User: The target is Bacteriocin-protection protein, from bacteria.

Target sequence: MSGQLPGGAVHQLPADLREGLLECPAAVTAWLDITPLARNEFICWVEDAKQQATREHRIRRTREELEEGKRRPCCWPGCKHRERNGR

Starting nanobody, numbered sequentially along the chain: EVQLLESGGGEVQPGGSLRLSCAASGFTVSSNIMHWYRQAPGKQREWVSTITSSGQYAYASSVKGRFTISRDNAKNTLYLQMSSLRAEDTAVYYCAKAEKKGGKIYTAMYWGQGTLVTVKP

In silico complex, binder last:
Amino acid sequence: MSGQLPGGAVHQLPADLREGLLECPAAVTAWLDITPLARNEFICWVEDAKQQATREHRIRRTREELEEGKRRPCCWPGCKHRERNGR
Amino acid sequence: EVQLLESGGGEVQPGGSLRLSCAASGFTVSSNIMHWYRQAPGKQREWVSTITSSGQYAYASSVKGRFTISRDNAKNTLYLQMSSLRAEDTAVYYCAKAEKKGGKIYTAMYWGQGTLVTVKP
């Protein structure tokens, strides 16, 4: 009966992002504290990467931005999947 | 003043169970992000579990499935229920409170003094 890190509004939390967050307690703390919509934006941003190196960079940036108090990825226009479905 | 007082540590056999308590004063446990950490001799302090004010929680991979974080709002107390204990769980366990200032979260800003858990080989 252990919990897992929650996902976003429409996107599940992928294993590599989960592992990256779990390396940093401050990032885990922030991830749990932000909204499902905010989590969805980070997940979608990470998954939008076409290259593995870019994906790993975005995972690292997710940890860093959460530690800085950011609630969404810098300079990313937002998850198209959520906006098309209900906005 | 924020105070955190851990208790419930002791000696136990492998496979055994213990419940740790962290009595809090100076703040409301249910309105804050709370953590458990542990430190084995000669090792760095290791994150164990977190619970948020909304009741979201997470566990380190090493304890997932064996440990349960919870709280009792009436007693203003955080708990860690530990089961299936192993020798590698031997450590001093610390309760910690996060602090949130200006929208930024400062993980583990306040610490208790710790309670020792010894799992005999």

All structures and effects on binding here are computed, with nothing measured experimentally.

How does the first candidate, Y59H in the binder's CDR2, fare?

Expert: Predicted affinity is essentially unchanged. Y59 lies against target S2 and G3 in the N-terminal loop, whereas histidine only grazes target L22. Binder A58 also loses target L5, and binder T107 loses target A26. These contacts seem dispensable, and the starting design remains the parent sequence.

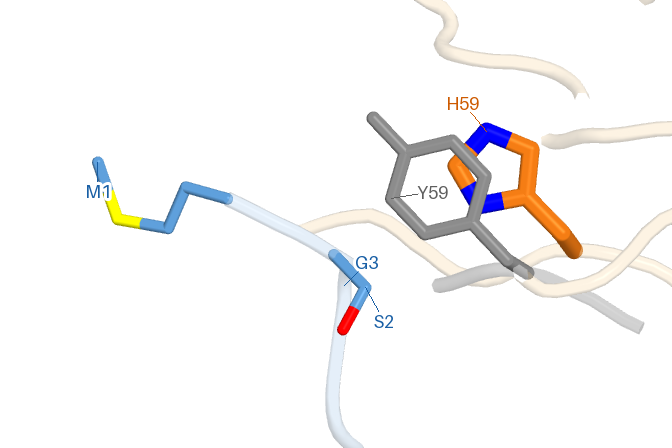
Y59H beside target M1, S2 and G3, with the old side chain gray, the new one orange and target residues blue. Throughout, dashed lines are the polar contacts of just the one model drawn; only those that persist from model to model count as bonds in the text.

User: What about I33N in CDR1 together with T107L in CDR3?

Expert: This candidate is a far poorer predicted binder. In the parent sequence, I33 touches target T29 and D33, and T107 meets P25 and A26 on the same helical stretch of the target. The candidate has no reliable placement, so its contacts are unknown, and either replacement could be responsible.

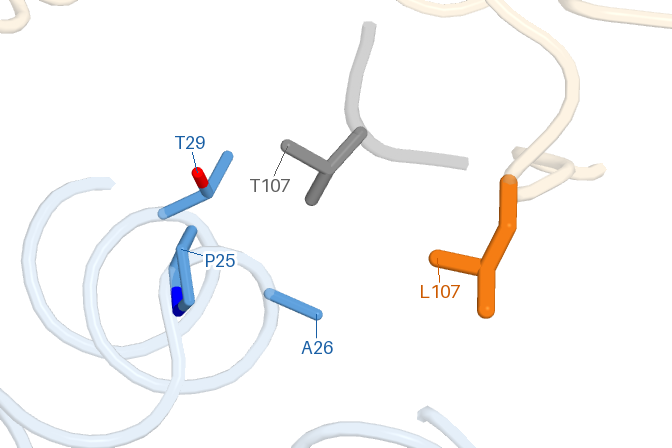
T107L laid onto the parent pose, near target P25, A26 and T29.

User: And Q56S with Y57I, both in CDR2?

Expert: Predicted affinity falls. Q56 originally rests against target P6 and L32, and Y57 against target G3. Both new side chains are smaller and might cover less surface, but the binding arrangement is too uncertain to confirm that.

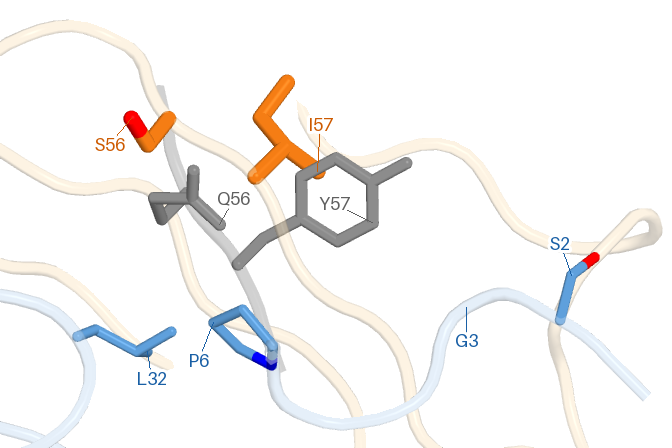
Q56S and Y57I with target S2, G3, P6 and L32.

User: What does Y57I do alone?

Expert: It is inferior by the score, so a decline does not require Q56S. A flat tyrosine ring can lie against the exposed backbone of a glycine such as target G3. Isoleucine may do that less well in this parent sequence, although no dependable pose is available to check.

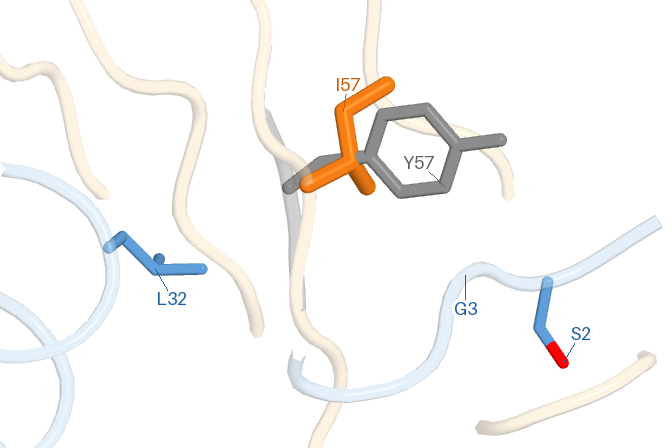
Y57I superimposed on the parent pose, with target S2, G3 and L32.

User: How about Q56I by itself?

Expert: The modelled interface deteriorates. The flexible, polar glutamine beside target P6 and L32 becomes a hydrophobic residue that branches next to the backbone. That shape may fit poorly, but the candidate cannot be placed with confidence.

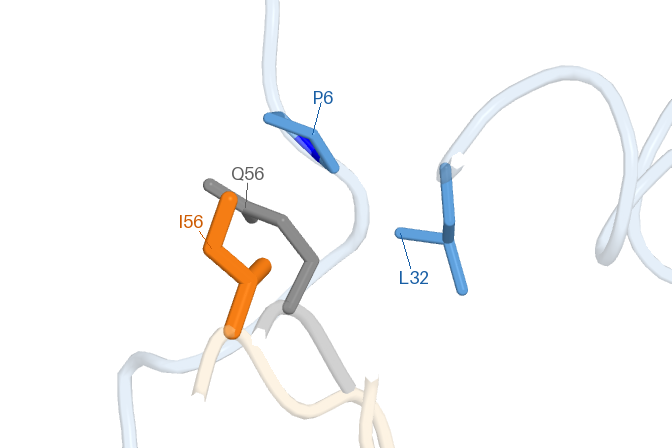
Q56I beside target P6 and L32.

User: What happens with Y57S?

Expert: It makes a poorer predicted binder, with no clear docking arrangement. Serine retains a hydroxyl but lacks the ring and reach of the tyrosine that meets target G3, suggesting that a hydroxyl alone is insufficient.

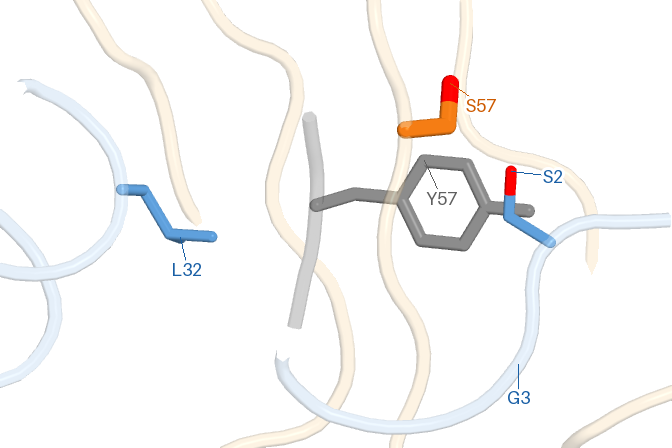
Y57S with target S2, G3 and L32.

User: Suppose Y57T is paired with T107L?

Expert: Predicted affinity falls sharply. The pair alters the residues that meet target G3 and target P25 and A26, and no trustworthy pose emerges. Both candidates containing T107L fare very badly, which casts suspicion on leucine there without isolating its effect.

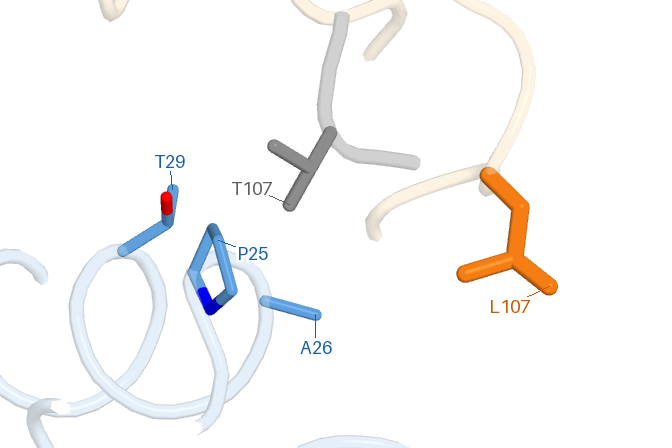
T107L overlaid on the parent pose beside target P25, A26 and T29.

User: And Y57Q with T107Y?

Expert: This pair is inferior by the score. It removes the ring beside target G3 and introduces one where a small threonine meets target P25 and A26. Crowding against the helix is plausible, but the geometry is unresolved and the two effects cannot be separated.

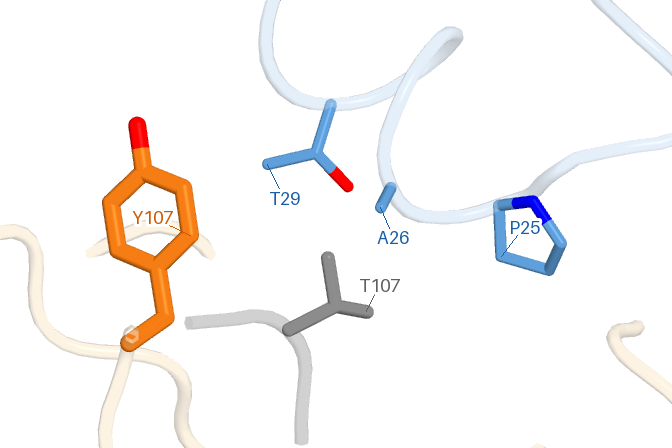
T107Y placed on the parent pose, with target P25, A26 and T29.

User: What does Q56A do?

Expert: Predicted affinity holds about level. Alanine still touches target L32 but no longer reaches P6, and binder A58 loses target L5. The glutamine amide therefore appears unnecessary. The parent sequence stays as it is.

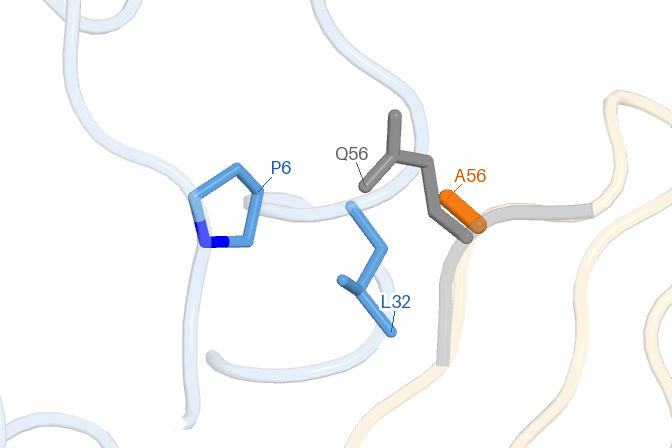
Q56A near target P6 and L32.

User: How does I105M in CDR3 compare?

Expert: It is about equal by the score, despite rearranged contacts. I105 sits against target T29, A30 and D33, while methionine meets target G69 instead. Binder Y106 takes over the vacated patch and hydrogen-bonds to target D33.

Meanwhile, binder K100 loses its salt bridge to that aspartate, and binder A58 and T107 lose target L5 and A26, respectively. The gains and losses may cancel, and the replacement is not kept.

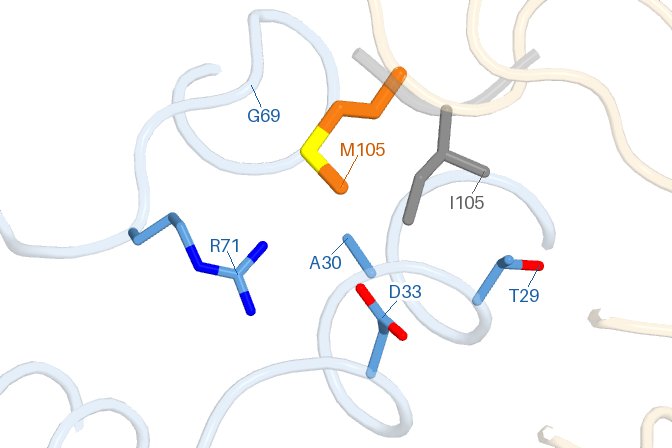
I105M with target T29, A30, D33, G69 and R71.

User: What about Y59M?

Expert: The candidate is neither a better nor a poorer predicted binder, and is set aside. Tyrosine's packing against target S2 and G3 gives way to faint contact with G3 and L22. Binder W47, A58 and I105 lose target L22, L5 and A30, respectively. The contacts do not explain why this costs so little, but as with histidine, position 59 tolerates change.

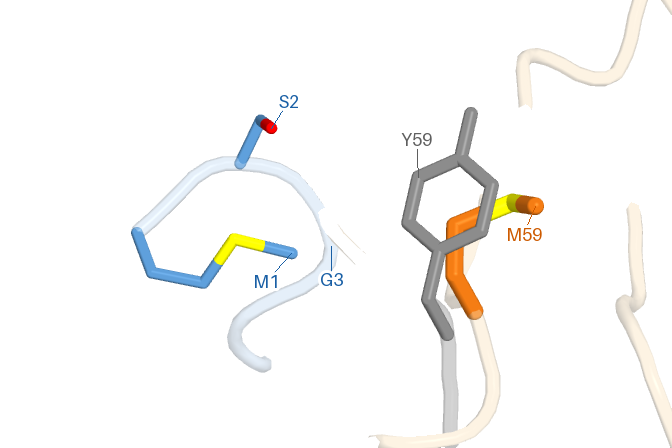
Y59M beside target M1, S2 and G3.

User: What follows from I33Y in CDR1 plus T50S in CDR2?

Expert: The modelled interface deteriorates. Tyrosine adds bulk where I33 meets target T29 and D33, while serine removes a methyl group where T50 meets target L32. Either could disturb the fit along the helix, but the prediction settles on no convincing arrangement.

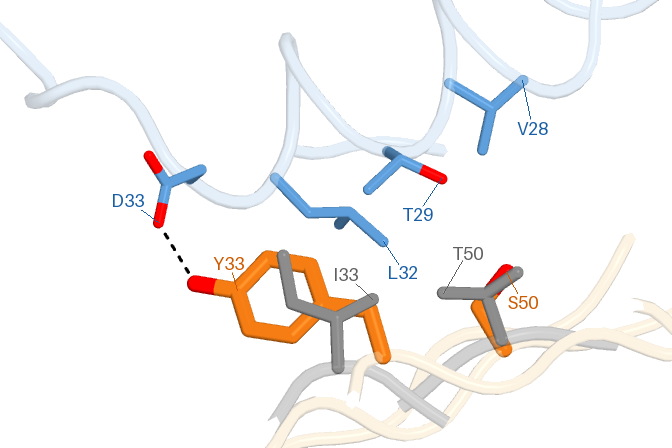
I33Y and T50S with target V28, T29, L32 and D33.

User: And Q56L in CDR2 with G103N in CDR3?

Expert: This candidate is a better predicted binder and becomes the parent sequence. Leucine keeps the contact with target L32 and gives up P6. Asparagine settles against target G69, which the glycine only brushes, and binder A58 loses target L5. A more hydrophobic partner for target L32 could help, as could the added CDR3 contact, but neither replacement can be credited alone.

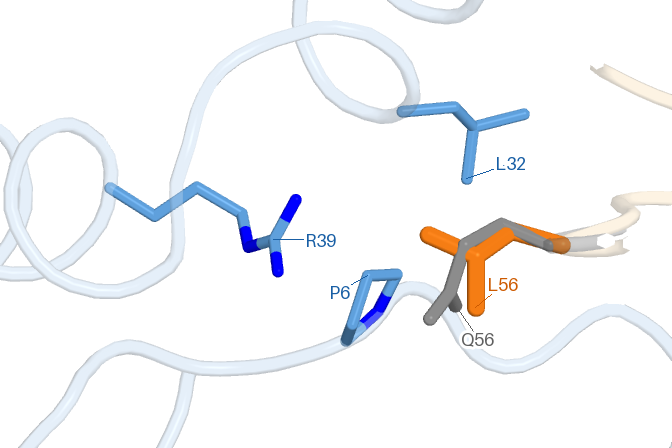
Q56L with target P6, L32 and R39.

User: How does Y57I behave in this parent sequence?

Expert: Predicted affinity falls. Y57 here only skims target Q4 and L32, and isoleucine makes no consistent contact, yet the pose shifts. Binder H35 gains a hydrogen bond to target T29, binder Y37 meets target P25, and binder W47 trades target P25 for L5.

The salt bridge from binder K100 to target D33 disappears, as does the contact of binder N103 with target G69. Position 57 may thus influence how the whole binder sits.

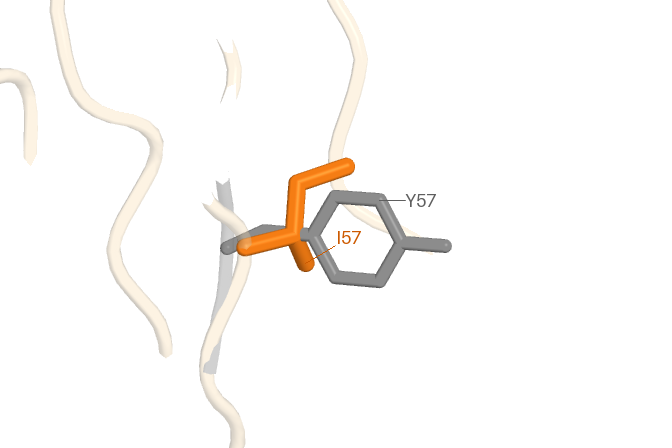
Y57I with the parent binder laid onto the new pose and no target residue close enough to draw.

User: What about T52V in CDR2?

Expert: The modelled interface improves, and V52 is carried forward. Both residues lie against target L32, and they have nearly the same shape, but valine has a methyl in place of the hydroxyl. That probably suits the leucine's nonpolar surface better. The gain comes even though binder L56 loses its own contact with target L32.

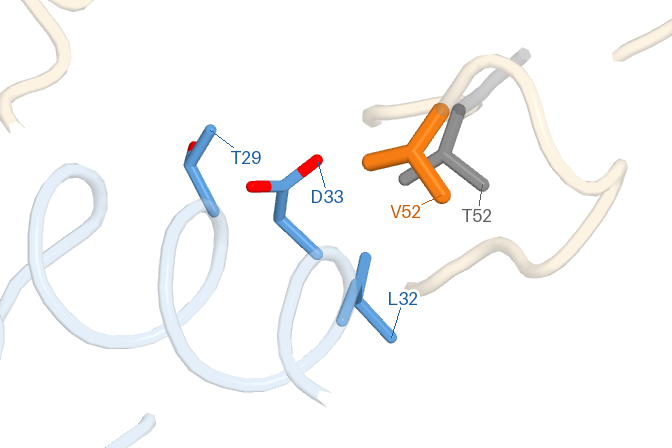
T52V beside target T29, L32 and D33.

User: With V52 in place, what does Y57I do?

Expert: This time predicted affinity is about the same, and Y57 stays. Either side chain makes only glancing contact with target Q4 and L32, while binder L56 regains target L32 in the candidate. Perhaps V52 steadies the interface enough to reduce its dependence on tyrosine. The cost of a replacement can depend on the surrounding sequence.

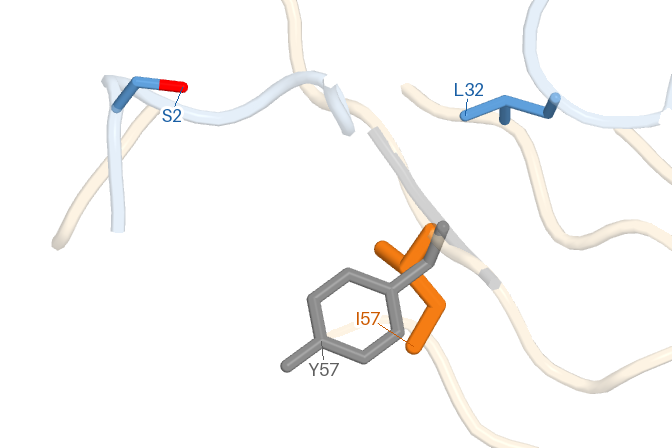
Y57I near target S2 and L32.

User: How does A58E in CDR2 fare?

Expert: Predicted affinity rises, and E58 joins the parent sequence. Alanine scarcely reaches target Q4, L5, V28 and L32. Glutamate fits against target G3, L5, L22 and V28 and hydrogen-bonds to the backbone of L5. Binder Y57 also gains contact with target G3 and a hydrogen bond to the backbone of target M1.

Glutamate's methylene groups can cover nonpolar surface while its carboxylate accepts a hydrogen bond, a combination that seems to suit this junction of loop and helices.

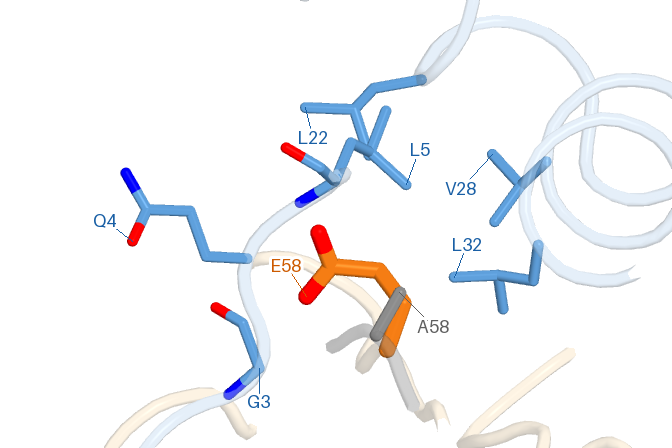
A58E among target G3, Q4, L5, L22, V28 and L32.

User: What happens with V52R and E58T together?

Expert: The candidate is far inferior by the score. V52, now touching target L32 and D33, becomes long and charged, while threonine probably lacks glutamate's reach toward target L5. Arginine could in principle pair with target D33, but there is no credible pose to support that, and the loss cannot be assigned to one replacement.

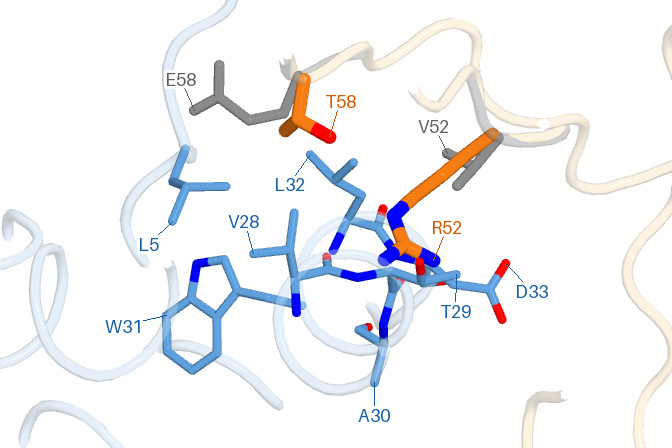
V52R and E58T laid onto the parent pose, with target L5, V28, T29, A30, W31, L32 and D33.

User: And V52I alone?

Expert: Predicted affinity falls steeply. Isoleucine still meets target L32 and D33, and binder L56 regains target L32, but binder I33 loses target D33 and binder T50 loses target L32. The extra carbon may hold these neighbours away from the helix, which would imply a tight size limit.

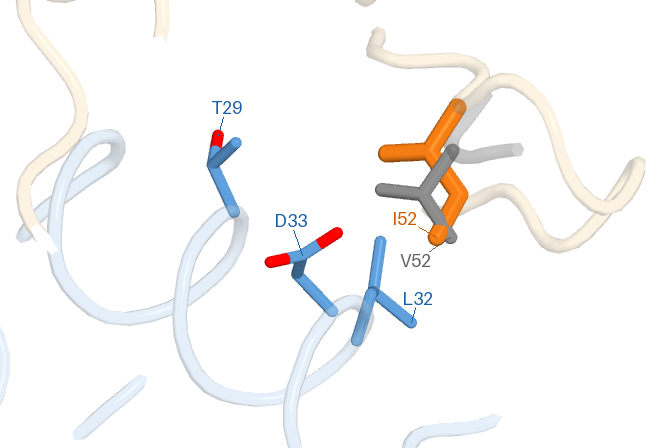
V52I beside target T29, L32 and D33.

User: Which design is best overall, and what does this target want from a binder?

Expert: The best carries T52V, Q56L, A58E and G103N. It is a far better predicted binder than the start, with moderate confidence in its modelled interface.

Final sequence: EVQLLESGGGEVQPGGSLRLSCAASGFTVSSNIMHWYRQAPGKQREWVSTIVSSGLYEYASSVKGRFTISRDNAKNTLYLQMSSLRAEDTAVYYCAKAEKKGNKIYTAMYWGQGTLVTVKP

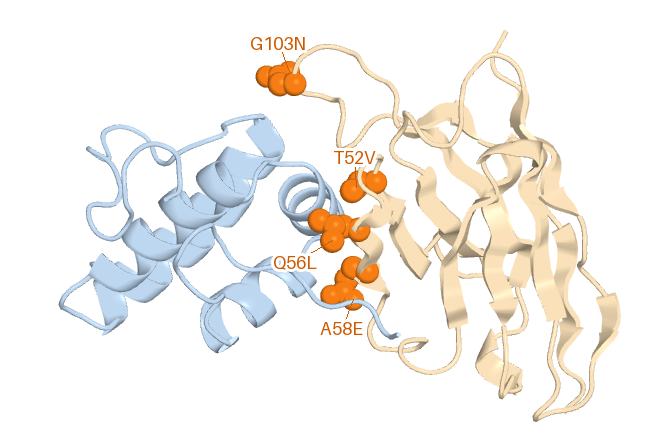
The whole final complex, with the target pale blue, the binder pale orange and side chains that differ from the start as orange spheres.

The predictions favor close packing along the target's helical surface from P25 to D33. Binder I33, H35, W47, T50 and V52 cover it, together with Y106, which also hydrogen-bonds to target D33. Position 52 does best with compact, nonpolar valine, ahead of threonine and far ahead of the larger isoleucine.

They also favor a hold on the target's N-terminal loop. Binder E58 supplies reach and a hydrogen bond to the target backbone, Y57 adds packing and its own backbone hydrogen bond, and Y59 and K64 rest against target S2. Position 59 appears tolerant in the starting design. Binder L56 and N103 are favored as a pair, though neither is a main contact in the final model.

The predictions argue against enlarging V52, placing isoleucine at binder position 56 and, in most settings tried, removing the ring of Y57. Replacements at binder I33 or T50 and larger residues at 107 also warrant caution, although that evidence comes only from paired changes.